Target, a single-stranded DNA-binding protein from Rothia (possibly just one domain): MGNLADDPVLRYGPDGKAWVSGRIIENKKDRYDPITKTWVKNENKLVLSYKLSGALAEHFAQSAKKGQRWVITGDLVTREFEKDGVRRSMTEIIGTDAAASVMFGTTSFTRASSGHH

Starting antibody Fv: VH: EVQLQESGPSLVKPSQTLSLTCSVTGDSDSSHEVSWIRKFPGNKLEYMGYIDNDGDTSYHPSLKSRISITRDTSKNQYYLQLNSVTTEDTATYYCASDPKGVWGAGTTVTVSS VL: DIVLTQSPATLSVTPGDSVSLSCRASQSVRNVLHWYQQKSHESPRLLIKYATIRESGIPSRFSGSGSGTDFTLSINSVETEDFGMYFCQQTRSQVRTFGGGTKLEIK

The site spans several strands, neighbouring loops and a helix. It includes Asp6, Asp7, Val9, Leu10, Arg11 and Tyr12, the Ser21 to Arg23 stretch, and the helical Glu58, Ala61 and Gln62. Antibody residues are labelled heavy or light and numbered sequentially along each chain, while residues without a chain label belong to the target. All structures and binding outcomes here come from a prediction model's assessment of the interface, and none is measured.

The first design changes heavy Asp29 to Asn in CDR-H1, and predicted binding stays about the same. The aspartate only grazes Asp6 and Arg23, and the asparagine finds no lasting partner. Light Tyr50 also loses its contact with Ala61. Neither difference seems to matter much, and the starting sequence remains the working design.

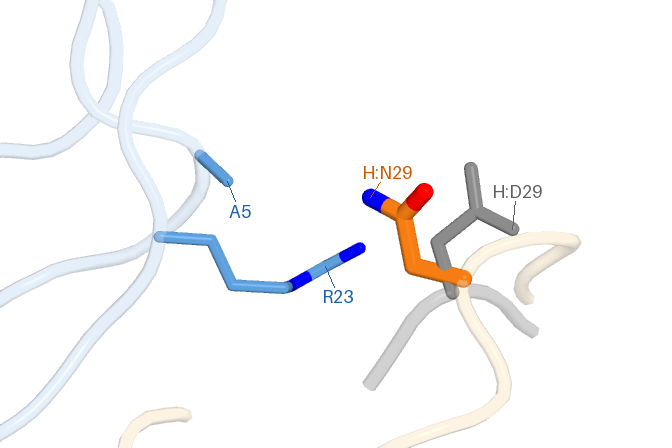
Heavy Asp29 to Asn near target Ala5 and Arg23, with the old side chain gray, the new one orange and target residues blue. The close-ups each come from a single predicted structure, whose polar contacts are dashed; only those that persist from model to model count as bonds in the text.

Light Ser93 to Ile, in CDR-L3, is predicted to impair binding. The serine just brushes Tyr12, and with isoleucine the model cannot place the antibody confidently. A bulky, branched side chain might disturb the loop, but so faint an original contact does not explain the result.

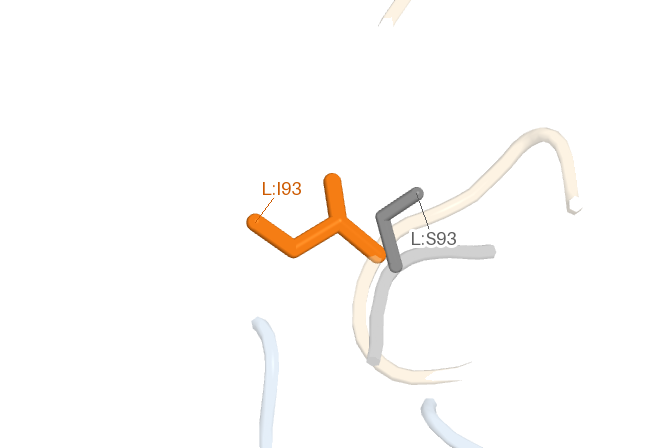
Light Ser93 to Ile, with no target residue close enough to draw.

Changing light Tyr50 to Phe in CDR-L2 leaves expected affinity essentially unchanged. Both rings lie against Leu10, Ala61 and Gln62, which suggests the hydroxyl adds little. A salt bridge appears between light Glu55 and Lys65 without any clear benefit, so the tyrosine stays.

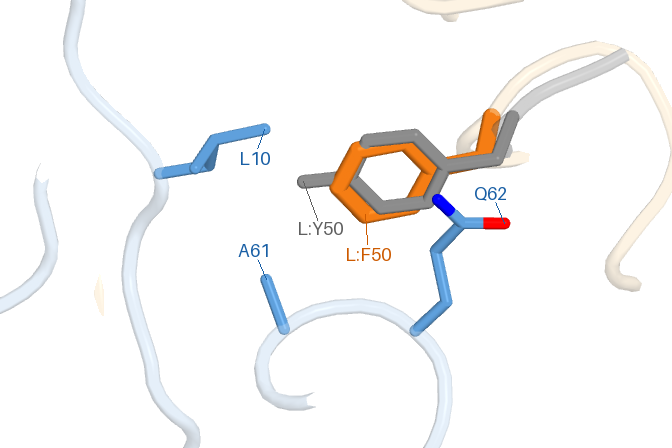
Light Tyr50 to Phe beside target Leu10, Ala61 and Gln62.

Heavy Ser30 to Arg is neutral by the score. The serine has no consistent target contact, and the arginine reaches only the edge of Asp6. Opposite charges at such a glancing approach probably offer little, and the substitution is dropped.

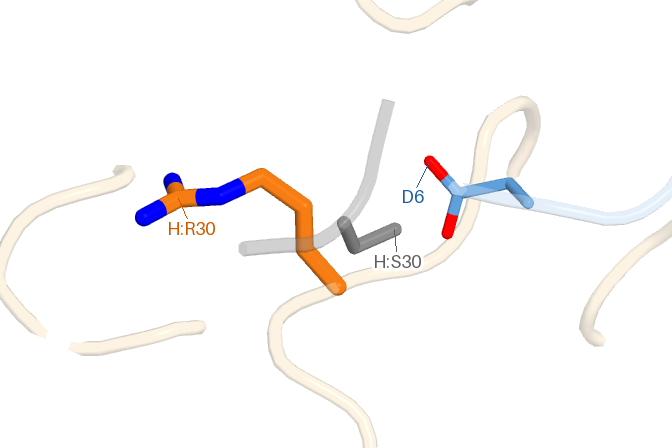
Heavy Ser30 to Arg near target Asp6.

Next door, heavy Ser31 to Gly is likewise predicted to have little effect. Removing the side chain ends its faint contacts with Asp6 and Arg23, which apparently contribute little. The serine is retained.

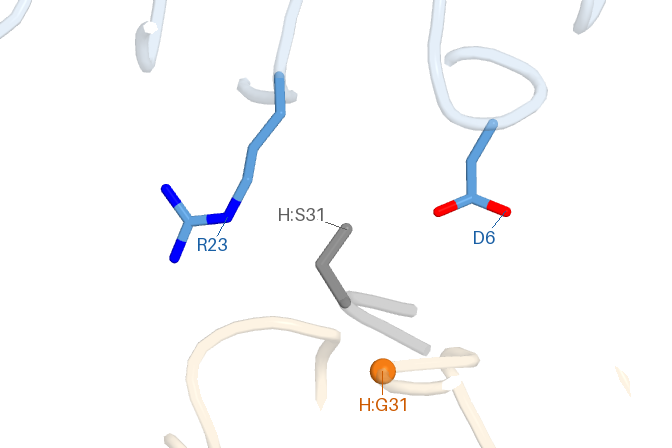
Heavy Ser31 to Gly near target Asp6 and Arg23.

With heavy Asp27 to Arg, also in CDR-H1, the antibody is expected to be a weaker binder. The aspartate sits close to the like-charged Asp6 but forms a salt bridge with Lys66. Reversing the charge could relieve one repulsion while turning that bridge into another. This remains an inference, since the arginine design yields no reliable arrangement to inspect.

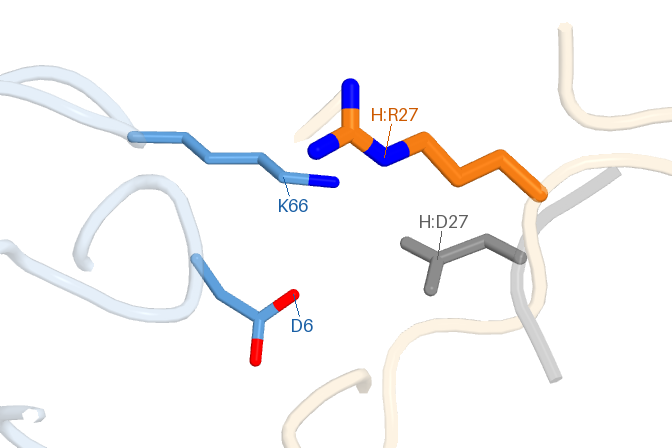
Heavy Asp27 to Arg with target Asp6 and Lys66.

Light Val32 to Thr, in CDR-L1, is predicted to destabilize the complex. The valine rests against Tyr12, whereas the threonine design has no convincing docked position. The two side chains are similar in shape, so the likely problem is a hydroxyl replacing a methyl next to the aromatic ring. The working design is still the starting sequence.

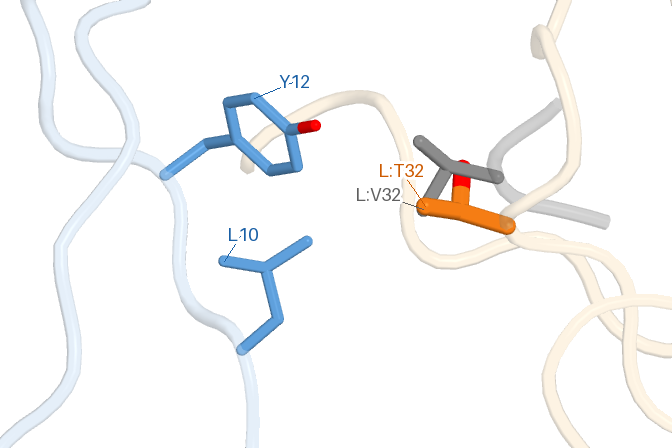
Light Val32 to Thr beside target Leu10 and Tyr12.

Light Arg96 to Trp, in CDR-L3, is expected to enhance affinity greatly. The arginine makes only marginal contact with Leu10 and Arg11, while the tryptophan packs against Arg11. A broad indole ring suits an arginine partner, offering surface for its aliphatic stem and potentially a cation–π interaction. Removing a positive charge from beside Arg11 may help too. This becomes the working design.

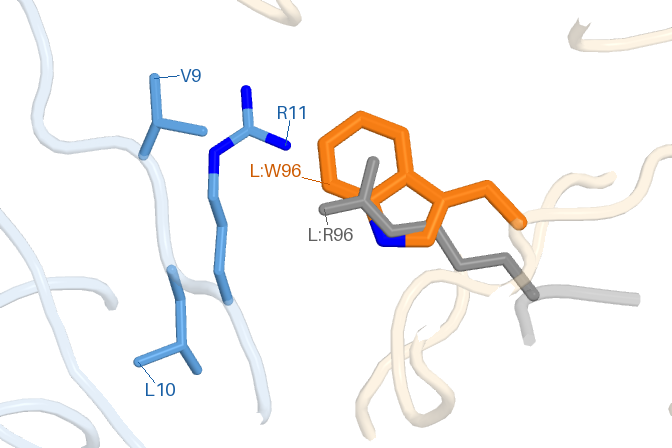
Light Arg96 to Trp with target Val9, Leu10 and Arg11.

On that background, heavy Asn53 to His in CDR-H2 makes no appreciable difference to predicted binding. The asparagine has no stable partner, whereas the histidine lies along Ser21, Gly22 and Arg23 and hydrogen bonds to the Gly22 backbone. Heavy Asp56 gains a salt bridge with Arg79, but heavy Asp29 comes close to the like-charged Asp6. These effects may offset each other, though the contacts cannot settle that. The substitution is not carried forward.

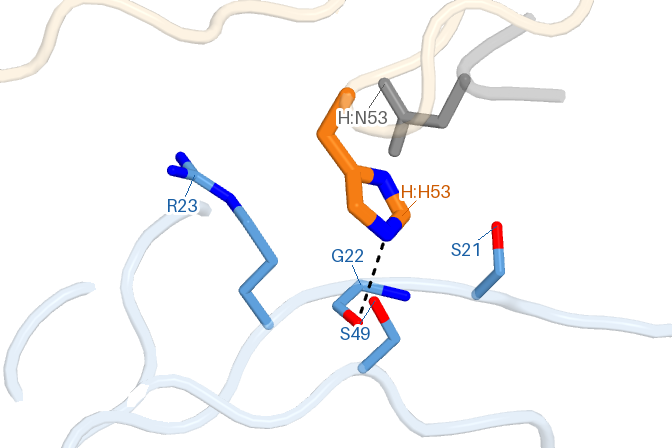
Heavy Asn53 to His with target Ser21, Gly22, Arg23 and Ser49.

A design with heavy His32 to Lys in CDR-H1 scores level with the working design. Neither side chain engages the target consistently. Elsewhere, the heavy Gly55 backbone gains a hydrogen bond to Lys83, and framework heavy Arg71 is no longer close to that like charge. Both look helpful but bring no clear gain, so the histidine stays.

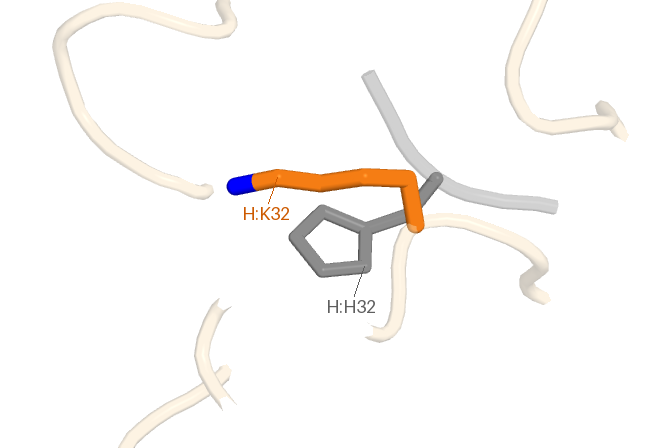
Heavy His32 to Lys, with no target residue within drawing range.

Heavy Ser58 to Gly, in CDR-H2, is not expected to shift affinity either. The position has no regular target contact before or after, and the working design is unchanged.

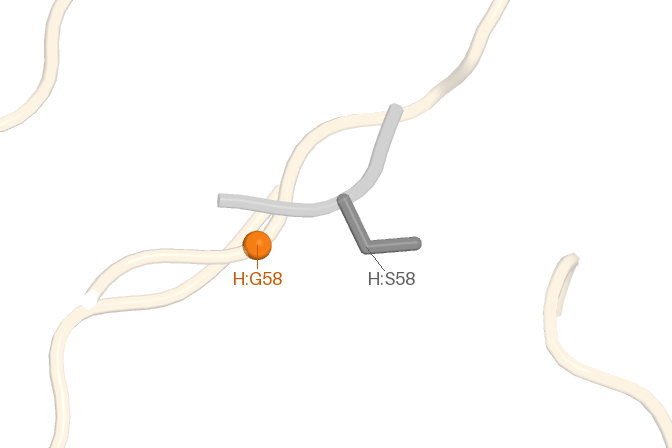
Heavy Ser58 to Gly, with no target residue near enough to show.

Light Trp96 to Asp is predicted to impair binding severely. The packing against Arg11 disappears, and the aspartate makes no sustained contact despite its complementary charge. Heavy Asp98 picks up a salt bridge with Arg11, which fails to compensate. Since both arginine and aspartate fall well short of tryptophan, the ring's packing probably matters more than simply removing a positive charge. The tryptophan stays.

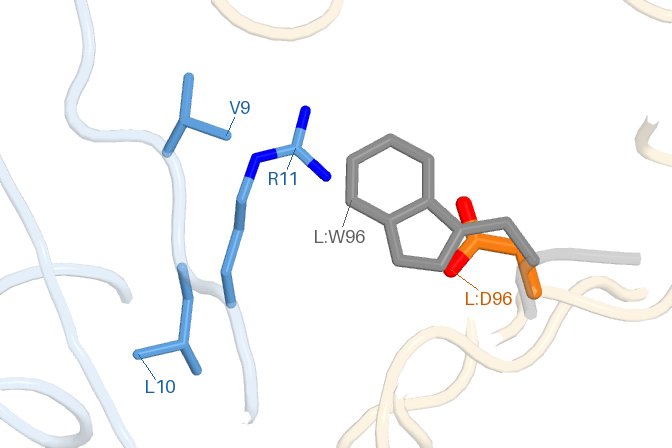
Light Trp96 to Asp with target Val9, Leu10 and Arg11.

Heavy Pro99 to Ala, in CDR-H3, is predicted to stabilize the complex. The proline sits against Val9, while the alanine lies against Asp6. Neighbouring heavy Asp98 now takes up the Val9 contact and forms a salt bridge with Arg11, and framework light Lys49 pairs with Asp7. Light Ile53 loses its contact with Gln62. Removing proline's backbone constraint plausibly lets the loop settle differently, so the benefit may come mostly through other residues. The alanine joins light Trp96 in the working design.

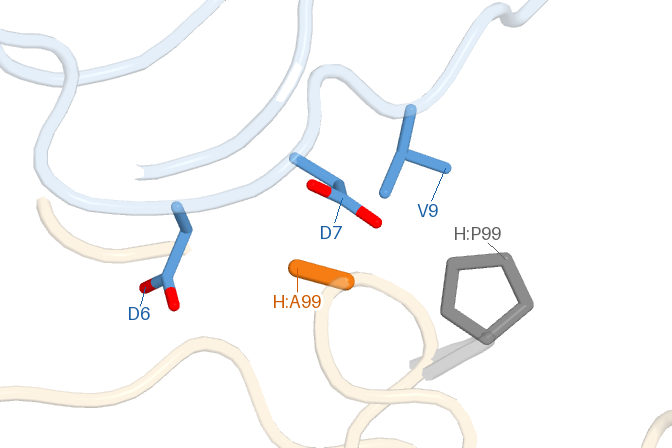
Heavy Pro99 to Ala with target Asp6, Asp7 and Val9, the old binder overlaid on the new pose.

Heavy Asn53 to His is now tried on this background, and the design is expected to be a stronger binder. Where the asparagine merely skims Arg23, the histidine again covers Ser21, Gly22 and Arg23 and hydrogen bonds to the Gly22 backbone. A flat, polar ring suits a strand where glycine leaves the backbone accessible. The heavy Ser31 backbone gains a hydrogen bond to Arg23, while heavy Glu33 loses a salt bridge with Arg11 and light Tyr50 leaves Leu10.

The histidine's own contacts match those in its earlier, neutral showing, so they cannot explain the difference. The fit that comes with heavy Ala99 may let them count for more. This time the substitution enters the working design.

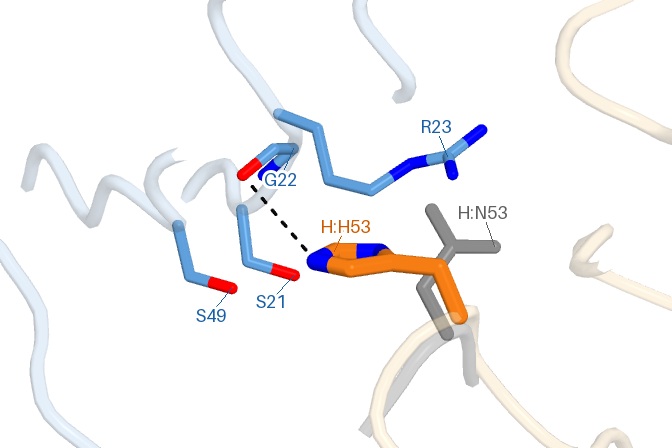
Heavy Asn53 to His in the heavy Ala99 background, with target Ser21, Gly22, Arg23 and Ser49.

Light Arg30 to Ser, in CDR-L1, leaves predicted binding about where it was. The arginine hydrogen bonds to Tyr12 and forms a salt bridge with Glu58. Serine keeps neither, although light Tyr50 regains Leu10. Exposed polar contacts can be worth little because water competes for them, which may be the case here. The arginine is kept.

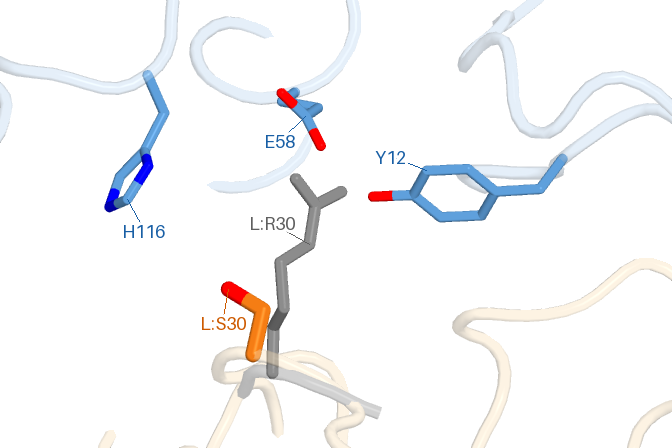
Light Arg30 to Ser with target Tyr12, Glu58 and His116.

The best design overall carries light Arg96 to Trp, heavy Pro99 to Ala and heavy Asn53 to His. It is far superior to the start by the score, although its modelled interface is only moderately confident.

Final sequence: VH: EVQLQESGPSLVKPSQTLSLTCSVTGDSDSSHEVSWIRKFPGNKLEYMGYIDHDGDTSYHPSLKSRISITRDTSKNQYYLQLNSVTTEDTATYYCASDAKGVWGAGTTVTVSS VL: DIVLTQSPATLSVTPGDSVSLSCRASQSVRNVLHWYQQKSHESPRLLIKYATIRESGIPSRFSGSGSGTDFTLSINSVETEDFGMYFCQQTRSQVWTFGGGTKLEIK

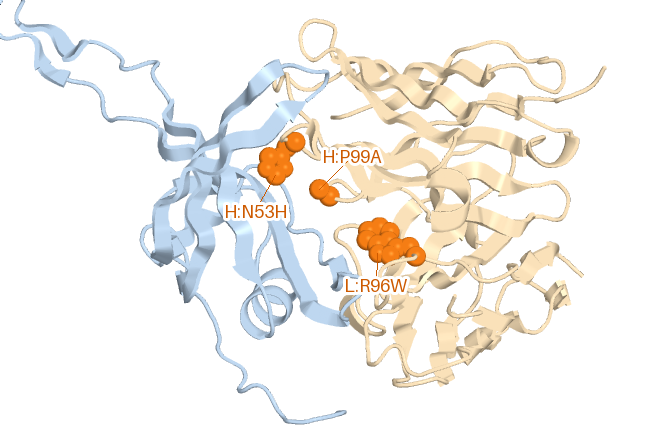
The whole final complex, with the target pale blue, the binder pale orange and side chains that differ from the start as orange spheres.

For this target, the predictions most clearly favor a large aromatic at light 96, packed against Val9 and Arg11. They prefer alanine to proline at heavy 99, where it sits between heavy Asp98 pairing with Arg11 and heavy Lys100 pairing with Asp6, though neither neighbour is tested by substitution. With that alanine present, they favor histidine at heavy 53 along the Ser21 to Arg23 strand. Light 32 appears to need a nonpolar side chain by Tyr12, and either tyrosine or phenylalanine serves at light 50 against the helix.

The substitutions tried at heavy 29, 30, 31, 32 and 58 and at light 30 make little predicted difference. The choices to avoid, according to the predictions, are arginine or aspartate at light 96, threonine at light 32, isoleucine at light 93 and arginine at heavy 27.